# Nanobody substitutions on the helical face of a viral S-adenosylmethionine decarboxylase

The binder covers a largely helical face of the S-adenosylmethionine decarboxylase proenzyme from Kyanoviridae, together with the adjoining strand and loop. This surface mixes hydrophobic side chains with polar and charged ones. The binder is a nanobody (VHH) of 124 residues, numbered sequentially along the chain. All structures and binding outcomes here are computed predictions, not laboratory measurements.

Target sequence: MGKHYLLDLYGCEFEVLDNLEFLLQLLVDSALLCGATILNKCYHKFEPQGVTIILLLAESHISIHTVPEKGEAYVDVYTCSIVDPEISCLKIIDEIKPSRHNLRLFDR

Starting design: QVQLQESGGGLEQAGDSLRLSCAASGLTFSPSSAGWFRQAPGKEREFVAYIYVSNGKTYYTNSVKGRFTISRDNAKNTVYLQMNSLKPEDTAVYYCARLVLYYPGGEWDFELYWGQGTQVTVSS

Modelled complex:
Amino acid sequence: MGKHYLLDLYGCEFEVLDNLEFLLQLLVDSALLCGATILNKCYHKFEPQGVTIILLLAESHISIHTVPEKGEAYVDVYTCSIVDPEISCLKIIDEIKPSRHNLRLFDR
Amino acid sequence: QVQLQESGGGLEQAGDSLRLSCAASGLTFSPSSAGWFRQAPGKEREFVAYIYVSNGKTYYTNSVKGRFTISRDNAKNTVYLQMNSLKPEDTAVYYCARLVLYYPGGEWDFELYWGQGTQVTVSS
């Protein structure tokens, strides 16, 4: 049984969504903040733009896919055992600074 | 090689205050995120407080908000945890952590460093 947070970000700055270093720092810090143990990472910086990052966590994951040309980003936070996954979502929102967002939670 | 050393732990009574310190050596430049975690006997290590590298913004677990404050002194390469209004449930070994992002050989990677821990015991 786990909780799956789906965070959709809109109205983001192109340069923020195309910045691999910034996004990787943000995701790794967000995973640590919510008590997750990071087992591995995988990322890709697309041409001409776009970033995908997936962090493998103990029995869970965090991921982000960006569409800088649309100012959009899509974040998954799936967790079975972390104490406060919402704090990770709030940190991601605060640092990416979208003009609006949608956060949905599903029990699995 | 990076080493983190916690200090300042001890035995306190409920309602008292305590300040933990975490000095780092081997980090030539200190652009790192830092945090405090704790582990009570028989429990998993859990998040307590965190300070983000880029903007210094702080985050806290709910049970310590308003009582604990994380701060850092970059000149001393030291991170602090001010613990006020201590409760028996704050009893744990407290660990500091530093998260460093770096770019070895054309690939982004990260390293998580932990201290050895300092015991905090709060009696009722």
């Amino acid at each position: 049984m786990g909780k799956h947070y789906l965070l959709d970000l809109y109205g983001c700055e192109f340069e923020v969504l195309d910045n691999l270093e910034f996004l990787l720092q943000l995701l790794v810090d967000s995973a640590l903040l919510c008590g997750a143990t990071i087992l591995n990472k995988c990322y890709h910086k697309f041409e001409p733009q776009g970033v995908t990052i997936i962090l493998l966590l103990a029995e869970s994951h965090i991921s982000i896919h960006t569409v800088p040309e649309k100012g959009e980003a899509y974040v998954d936070v799936y967790t079975c055992s972390i104490v406060d996954p919402e704090i990770s979502c709030l940190k991601i929102i605060d640092e990416i600074k979208p003009s609006r967002h949608n956060l949905r939670l599903f029990d699995r | 090689q990076v080493q983190l050393q916690e200090s300042g732990g001890g035995l306190e009574q409920a309602g008292d205050s305590l300040r933990l310190s975490c000095a780092a050596s081997g980090l030539t430049f200190s652009p790192s995120s830092a945090g405090w975690f704790r582990q009570a006997p028989g429990k998993e290590r859990e998040f307590v407080a965190y300070i983000y590298v880029s903007n210094g913004k702080t985050y806290y677990t709910n049970s310590v908000k308003g009582r604990f404050t994380i701060s850092r002194d970059n000149a001393k390469n030291t991170v602090y945890l001010q613990m006020n209004s201590l409760k028996p449930e704050d009893t744990a070994v407290y660990y500091c952590a530093r998260l460093v992002l770096y770019y070895p050989g054309g690939e982004w990677d990260f390293e998580l460093y932990w201290g050895q821990g300092t015991q905090v015991t709060v009696s009722s």

One target helix presents Leu20, Glu21, Leu24, Gln25, Val28, Asp29, Leu32 and Leu33, and a second presents Ile87, Lys91, Asp94 and Glu95. Ile38 lies in the loop, and Lys41 and Tyr43 in the strand. The binder's CDR2 spans the helices, while CDR3 reaches from the first helix to the strand. Each variant is made from and compared with the working design, the best sequence up to that point.

## The two helices and their flanks

Y59F/F110L is predicted to weaken binding. In CDR2, Tyr59 packs against target Leu33 and Lys91; phenylalanine keeps Leu33 but exchanges Lys91 for Ile87. In CDR3, Phe110 lies against target Val28, Ile38 and Lys41, whereas leucine reaches only Ile38, and binder Asp109 also loses its packing on Lys41. Thinner coverage near the strand is a plausible cause, although the substitutions are not separated. The starting sequence remains the working design.

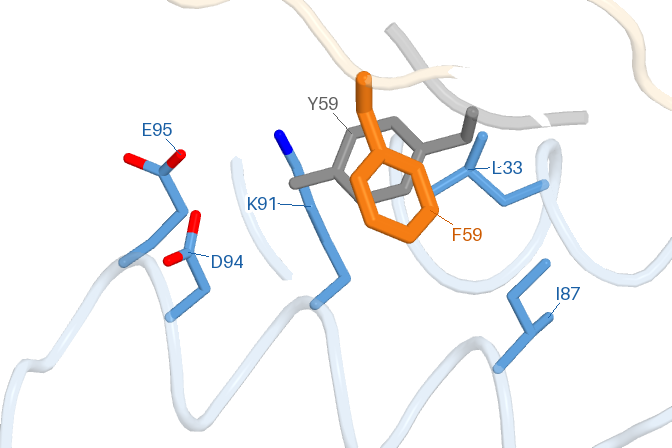
Y59F near target Leu33, Ile87 and Lys91, with the old side chain in gray, the new one in orange and target residues in blue. In every panel, a dashed line is a polar contact in that particular model; the text follows the consensus of the predictions, so the two can differ.

With Y50N/L99V, predicted affinity falls, and the pair is dropped. Tyr50 in CDR2 hydrogen-bonds to target Asp29 and packs on Asp29, Leu32 and Leu33. Asparagine retains only the Leu33 contact and bonds to target Lys91 instead. In CDR3, shortening Leu99 to valine keeps target Val28 but gives up Asp29. Both smaller residues withdraw from the middle of the helix, which the new hydrogen bond apparently cannot offset.

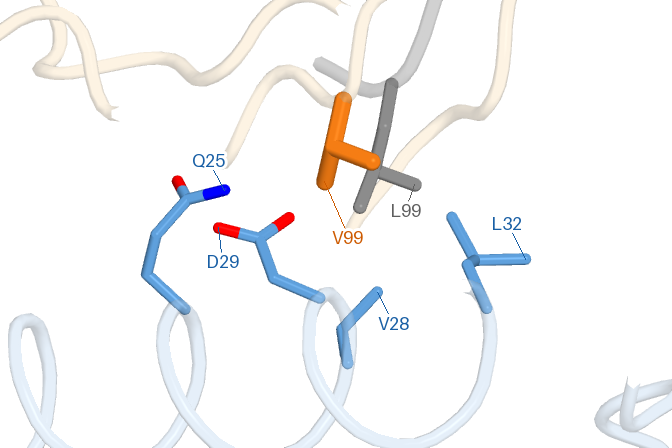
L99V beside target Gln25, Val28, Asp29 and Leu32.

Y52L outperforms the working design in silico and is carried forward. Tyr52 in CDR2 sits between the helices, touching target Gln25, Asp29, Lys91 and Glu95. Leucine keeps all but Gln25, so added contact at this position does not explain the gain. A smaller side chain may let the loop settle better: in the new working design, binder Tyr59 also hydrogen-bonds to target Asp94 and Glu95.

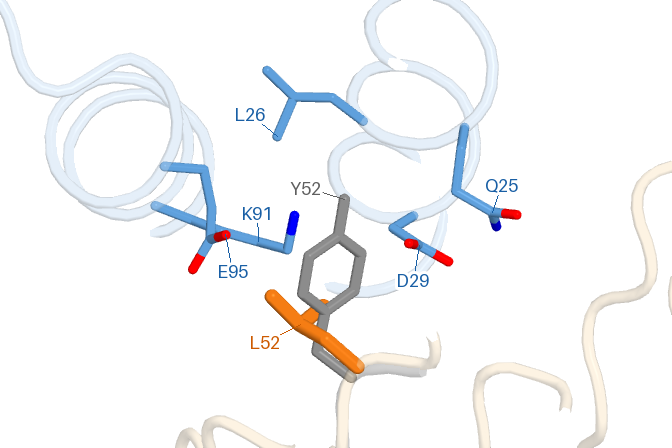
Y52L among target Gln25, Asp29, Lys91 and Glu95.

## The length of the first helix

L101V/L112I, both in CDR3, is predicted to be tolerated, with essentially no change in binding. Leu101 packs on target Glu21, Leu24 and Gln25, and valine on Gln25 alone. Isoleucine at 112 touches target Leu32 just as leucine does. Both sites seem to accept another aliphatic residue, but the pair is not adopted.

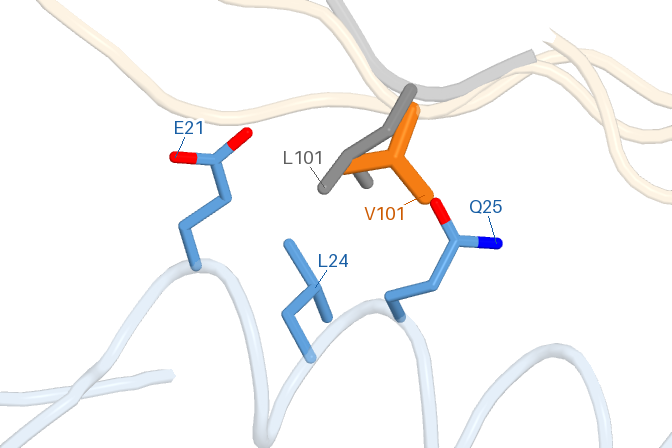
L101V beside target Glu21, Leu24 and Gln25.

S33R/L101R is predicted to be severely damaging and is discarded. Ser33 in CDR1 normally hydrogen-bonds to target Asp29, and Leu101 rests on the same helix. The variant yields no reliable bound arrangement, so its contacts cannot be read. Arginine might seem a good partner for the nearby acidic residues, but its length may be hard to accommodate at one or both sites.

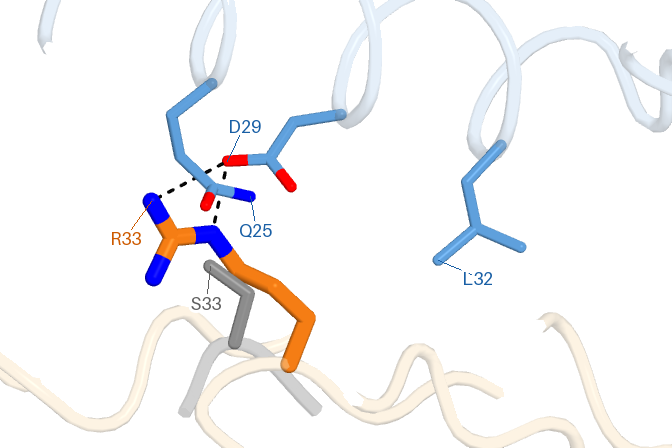
S33R near target Gln25, Asp29 and Leu32.

S33L/W108Y underperforms by a wide margin in silico and is also discarded. Leucine lacks the hydroxyl with which binder Ser33 bonds to target Asp29. Tyrosine offers a smaller ring than Trp108 in CDR3, which covers target Leu20, Glu21, Leu24 and Tyr43 and makes a backbone hydrogen bond to Tyr43. Again the binder cannot be placed with confidence. Both such variants replace Ser33, which suggests, without proving, that this site needs a small polar residue.

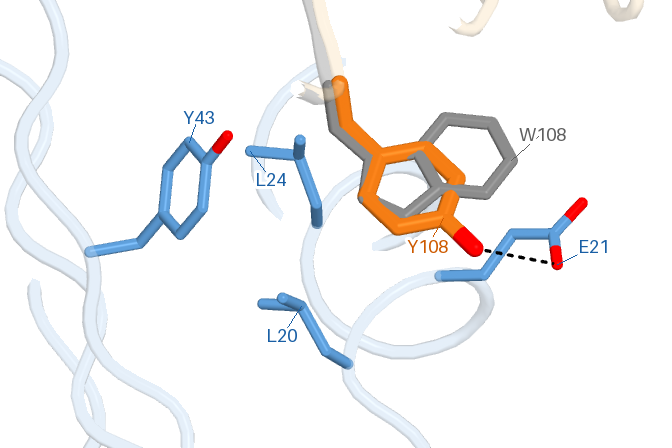
W108Y near target Leu20, Glu21, Leu24 and Tyr43.

## CDR2 and the charged side chains of the helices

N55D makes the modelled interaction weaker, so asparagine stays. Asn55 in CDR2 hydrogen-bonds to target Glu95. Aspartate has nearly the same shape, but it replaces a hydrogen-bond donor with a negative charge close to that glutamate. Repulsion is the likely explanation.

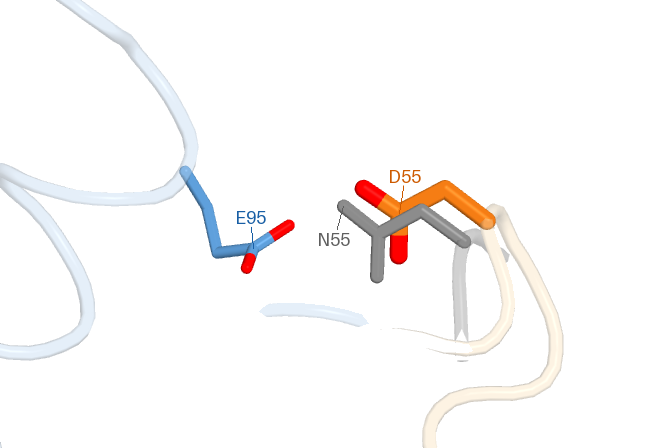
N55D next to target Glu95.

Predicted affinity falls sharply with Y59R, which is not retained. Arginine forms a salt bridge with target Asp94, but gives up the tyrosine's packing on Leu33 and Lys91 and its hydrogen bonding to Glu95. Binder Leu52 also loses contact with target Asp29, Lys91 and Glu95, while binder Tyr50 picks up Lys91. A complementary charge appears to be poor compensation for disturbed packing between the helices.

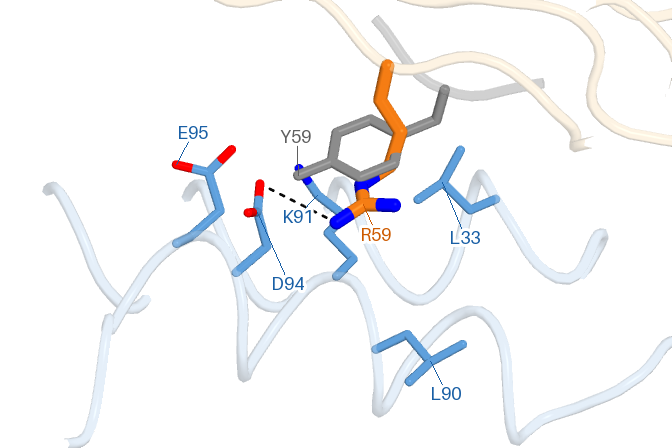
Y59R near target Leu33, Lys91, Asp94 and Glu95.

Y50K/L101Y is predicted to weaken binding greatly and is set aside. Lys50 still touches target Asp29 and Leu33 and bonds to the Asp29 backbone, but it loses Leu32 and brings a positive charge close to target Lys91. Tyr101 leaves Glu21 and Leu24 to pack on target Gln25 and Val28, hydrogen-bonding to Asp29 and the Gln25 backbone. Binder Leu99 gains target Leu32, but binder Phe37, Leu52 and Tyr59 lose Leu32, Lys91 and Leu33, respectively. Repulsion and lost packing probably outweigh the new polar contacts.

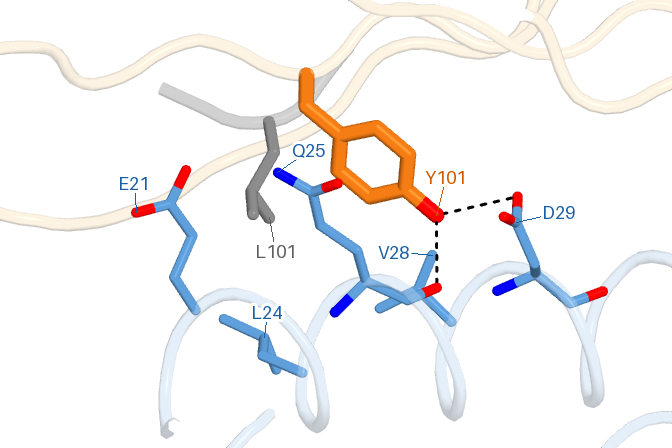
L101Y along target Glu21, Leu24, Gln25, Val28 and Asp29.

S54R leaves predicted affinity about where it was and is not taken up. Ser54 in CDR2 only grazes target Glu95, and arginine packs on target Phe22 without forming a salt bridge to the glutamate. The position seems peripheral enough to accept a long side chain without benefiting from it.

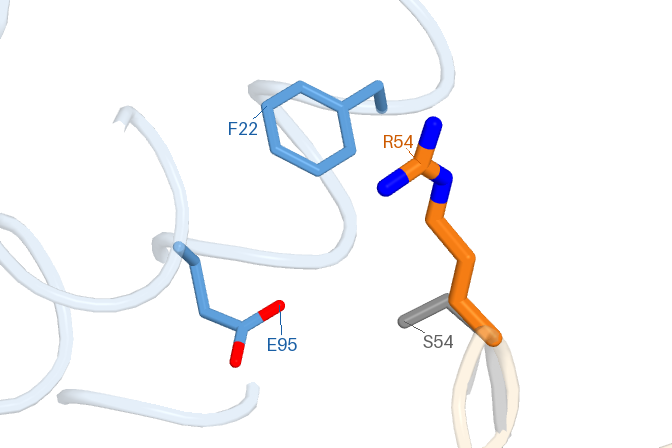
S54R near target Phe22 and Glu95.

With L52D/V53H in CDR2, the modelled interaction gets weaker, and the working design stands. Asp52 forms a salt bridge with target Lys91, but it sits close to the acidic Asp29 and Glu95, against which leucine simply packs. His53 touches target Gln25, as valine does. The contacts point toward repulsion at position 52, although the histidine could also contribute.

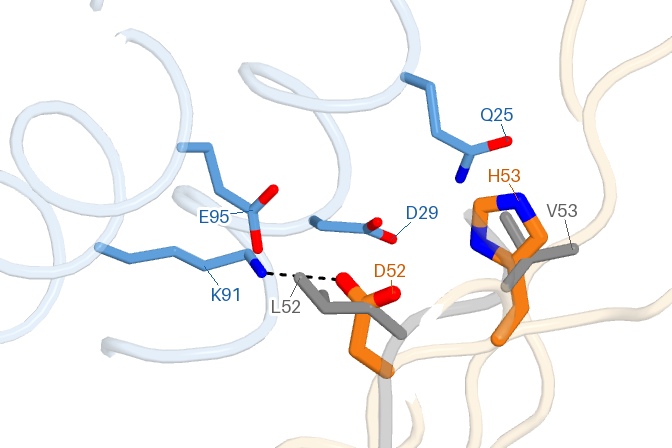
L52D/V53H among target Gln25, Asp29, Lys91 and Glu95.

## CDR3, CDR1 and the helix beside the strand

L99F/F110I strongly underperforms in silico and is dropped. Phe99 keeps target Val28 and trades Asp29 for Gln25 and Leu32. Ile110 keeps target Val28 and Lys41 but loses Ile38. Elsewhere, binder Phe37 leaves target Leu32, Tyr59 loses its hydrogen bond to Glu95, and Asp109 stops packing on Lys41. Moving the aromatic bulk from 110 to 99 may crowd the helix while uncovering the loop.

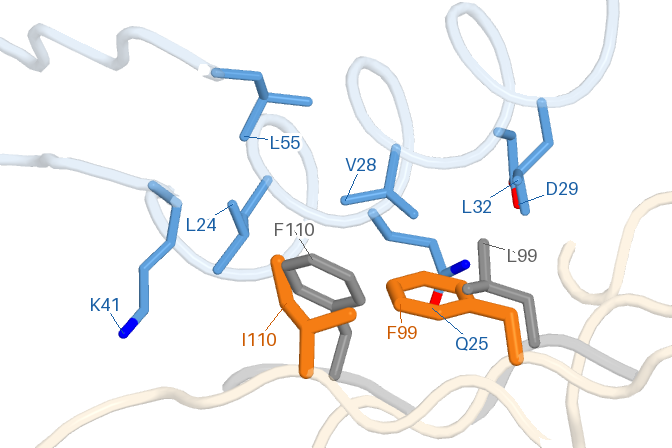
L99F/F110I near target Gln25, Val28, Asp29, Leu32 and Lys41.

P104A/L112I is predicted to be advantageous, and both CDR3 substitutions enter the working design. Neither proline nor alanine at 104 makes a lasting contact with the target, and Ile112 preserves the packing on target Leu32. Binder Leu99 shifts from target Asp29 to Leu32, a better chemical match. Removing the proline might relax the loop, but the contacts leave the gain largely unexplained, and neither substitution is tested alone.

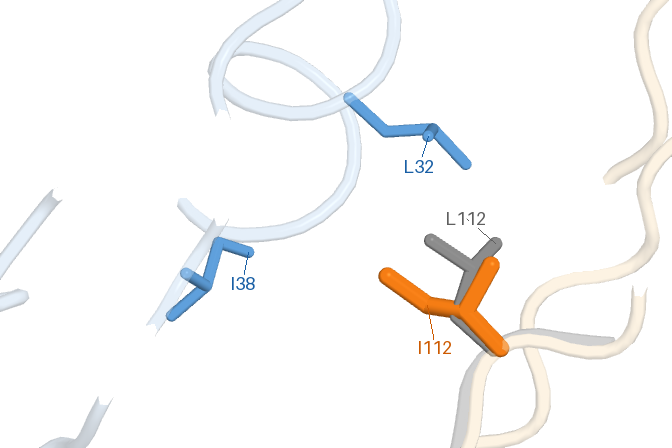
L112I beside target Leu32 and Ile38.

Predicted affinity drops steeply with W108T/D109Y, which is not kept. Thr108 makes backbone hydrogen bonds to target Lys41 and Tyr43, but packs only on Leu24, abandoning Leu20, Glu21 and Tyr43. Tyr109 hardly reaches Lys41, and the aspartate's salt bridge is gone. Binder Glu107 gains a hydrogen bond to Tyr43, and Leu99 regains target Asp29. These additions seem unable to replace a broad aromatic surface and an ion pair.

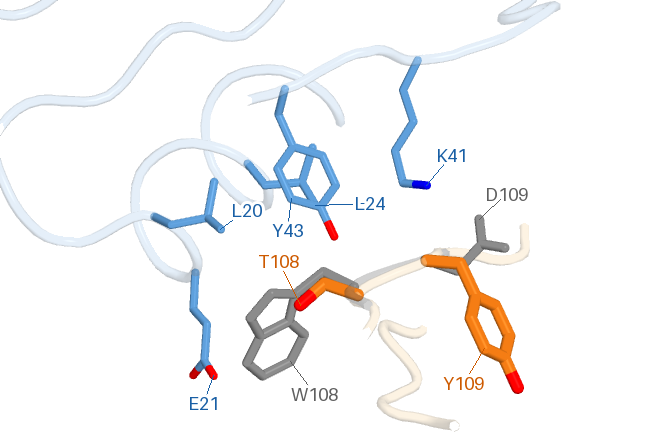
W108T/D109Y near target Leu20, Glu21, Leu24, Lys41 and Tyr43.

S32K/L101V is predicted to strengthen binding, and both substitutions are carried forward. Ser32 in CDR1 has no persistent target contact. Lysine there forms a salt bridge with target Glu21, packs on Gln25 and makes a backbone hydrogen bond to Gln25. Val101 keeps target Gln25 and releases Leu24. Binder Leu99 gains Gln25 and Ile112 gains Val28, while Leu52 loses Asp29 and Lys91 and Val53 loses Gln25. The lysine is a plausible source of the gain, since L101V appeared earlier in a neutral pair, but the smaller valine may also make room for it.

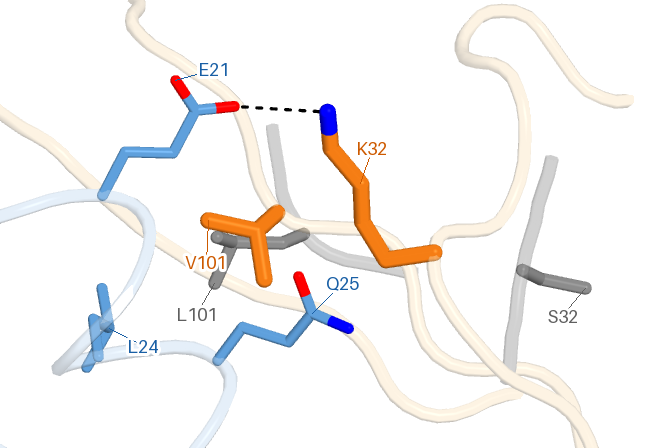
S32K/L101V beside target Glu21, Leu24 and Gln25.

## The margins at Lys41 and Lys91

Y59D/D109Y is predicted to be damaging and is not adopted. Asp59 only brushes target Leu33 and Lys91 and lacks the tyrosine's hydrogen bonds to Asp94 and Glu95. Tyr109 skims target Leu24 and Lys41, with no salt bridge. Binder Lys57 comes close to the like-charged target Lys97, Lys32 loses its backbone bond to Gln25, and Tyr50 and Leu52 lose target Leu32 and Glu95, respectively. The interface appears to loosen at both margins.

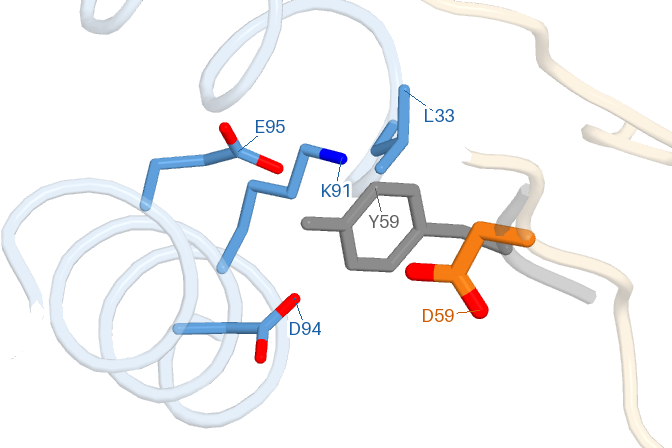
Y59D near target Leu33, Lys91, Asp94 and Glu95.

Under Y59H the modelled interaction gets weaker, and tyrosine is retained. Histidine packs on target Lys91 but does not reach Leu33 or bond to Asp94 and Glu95. Binder Val101 gains target Leu24, while Lys32 loses its backbone bond to Gln25 and Tyr50 again leaves target Leu32. The shorter ring seems unable to span the helices as tyrosine does.

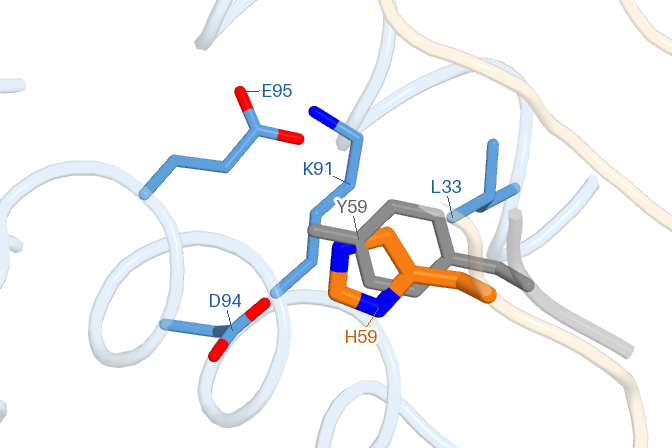
Y59H near target Leu33, Lys91, Asp94 and Glu95.

## The final design

The best design overall carries S32K/Y52L/L101V/P104A/L112I. It far outperforms the starting design in silico, and its interface is predicted with confidence.

Final design: QVQLQESGGGLEQAGDSLRLSCAASGLTFSPKSAGWFRQAPGKEREFVAYILVSNGKTYYTNSVKGRFTISRDNAKNTVYLQMNSLKPEDTAVYYCARLVVYYAGGEWDFEIYWGQGTQVTVSS

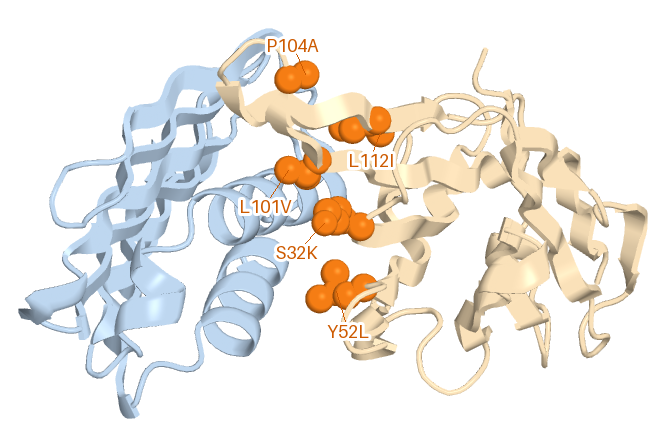
The whole final complex, with the target in pale blue, the binder in pale orange and side chains that differ from the start as orange spheres.

## What this target wants from a binder

The predictions favor hydrophobic coverage of the first helix, with polar partners placed around it. Binder Phe37, Phe47, Tyr50, Leu99 and Ile112 cover target Val28, Leu32 and Leu33, while the hydroxyls of Ser33 and Tyr50 bond to target Asp29. Toward the strand, large aromatics are preferred: Trp108 over target Leu20 and Tyr43, and Phe110 over Val28, Ile38 and Lys41. Much of this evidence comes from paired substitutions, so individual contributions remain inferred.

Single substitutions support leucine over tyrosine at binder position 52, and tyrosine over arginine or histidine at 59, where it combines packing with hydrogen bonds to target Asp94 and Glu95. Moderate aliphatic residues suit positions 99, 101 and 112. The favored design holds its charges at the rim, pairing binder Lys32 with target Glu21, Lys57 with Asp94, and Asp109 with Lys41.

The predictions disfavor acidic residues at 52 and 55 near target Glu95, lysine at 50 near target Lys91, bulky replacements at 33, 99 and 101, and smaller ones at 50, 108 and 110. On this surface, a new salt bridge or hydrogen bond is not expected to help when it comes at the cost of established packing.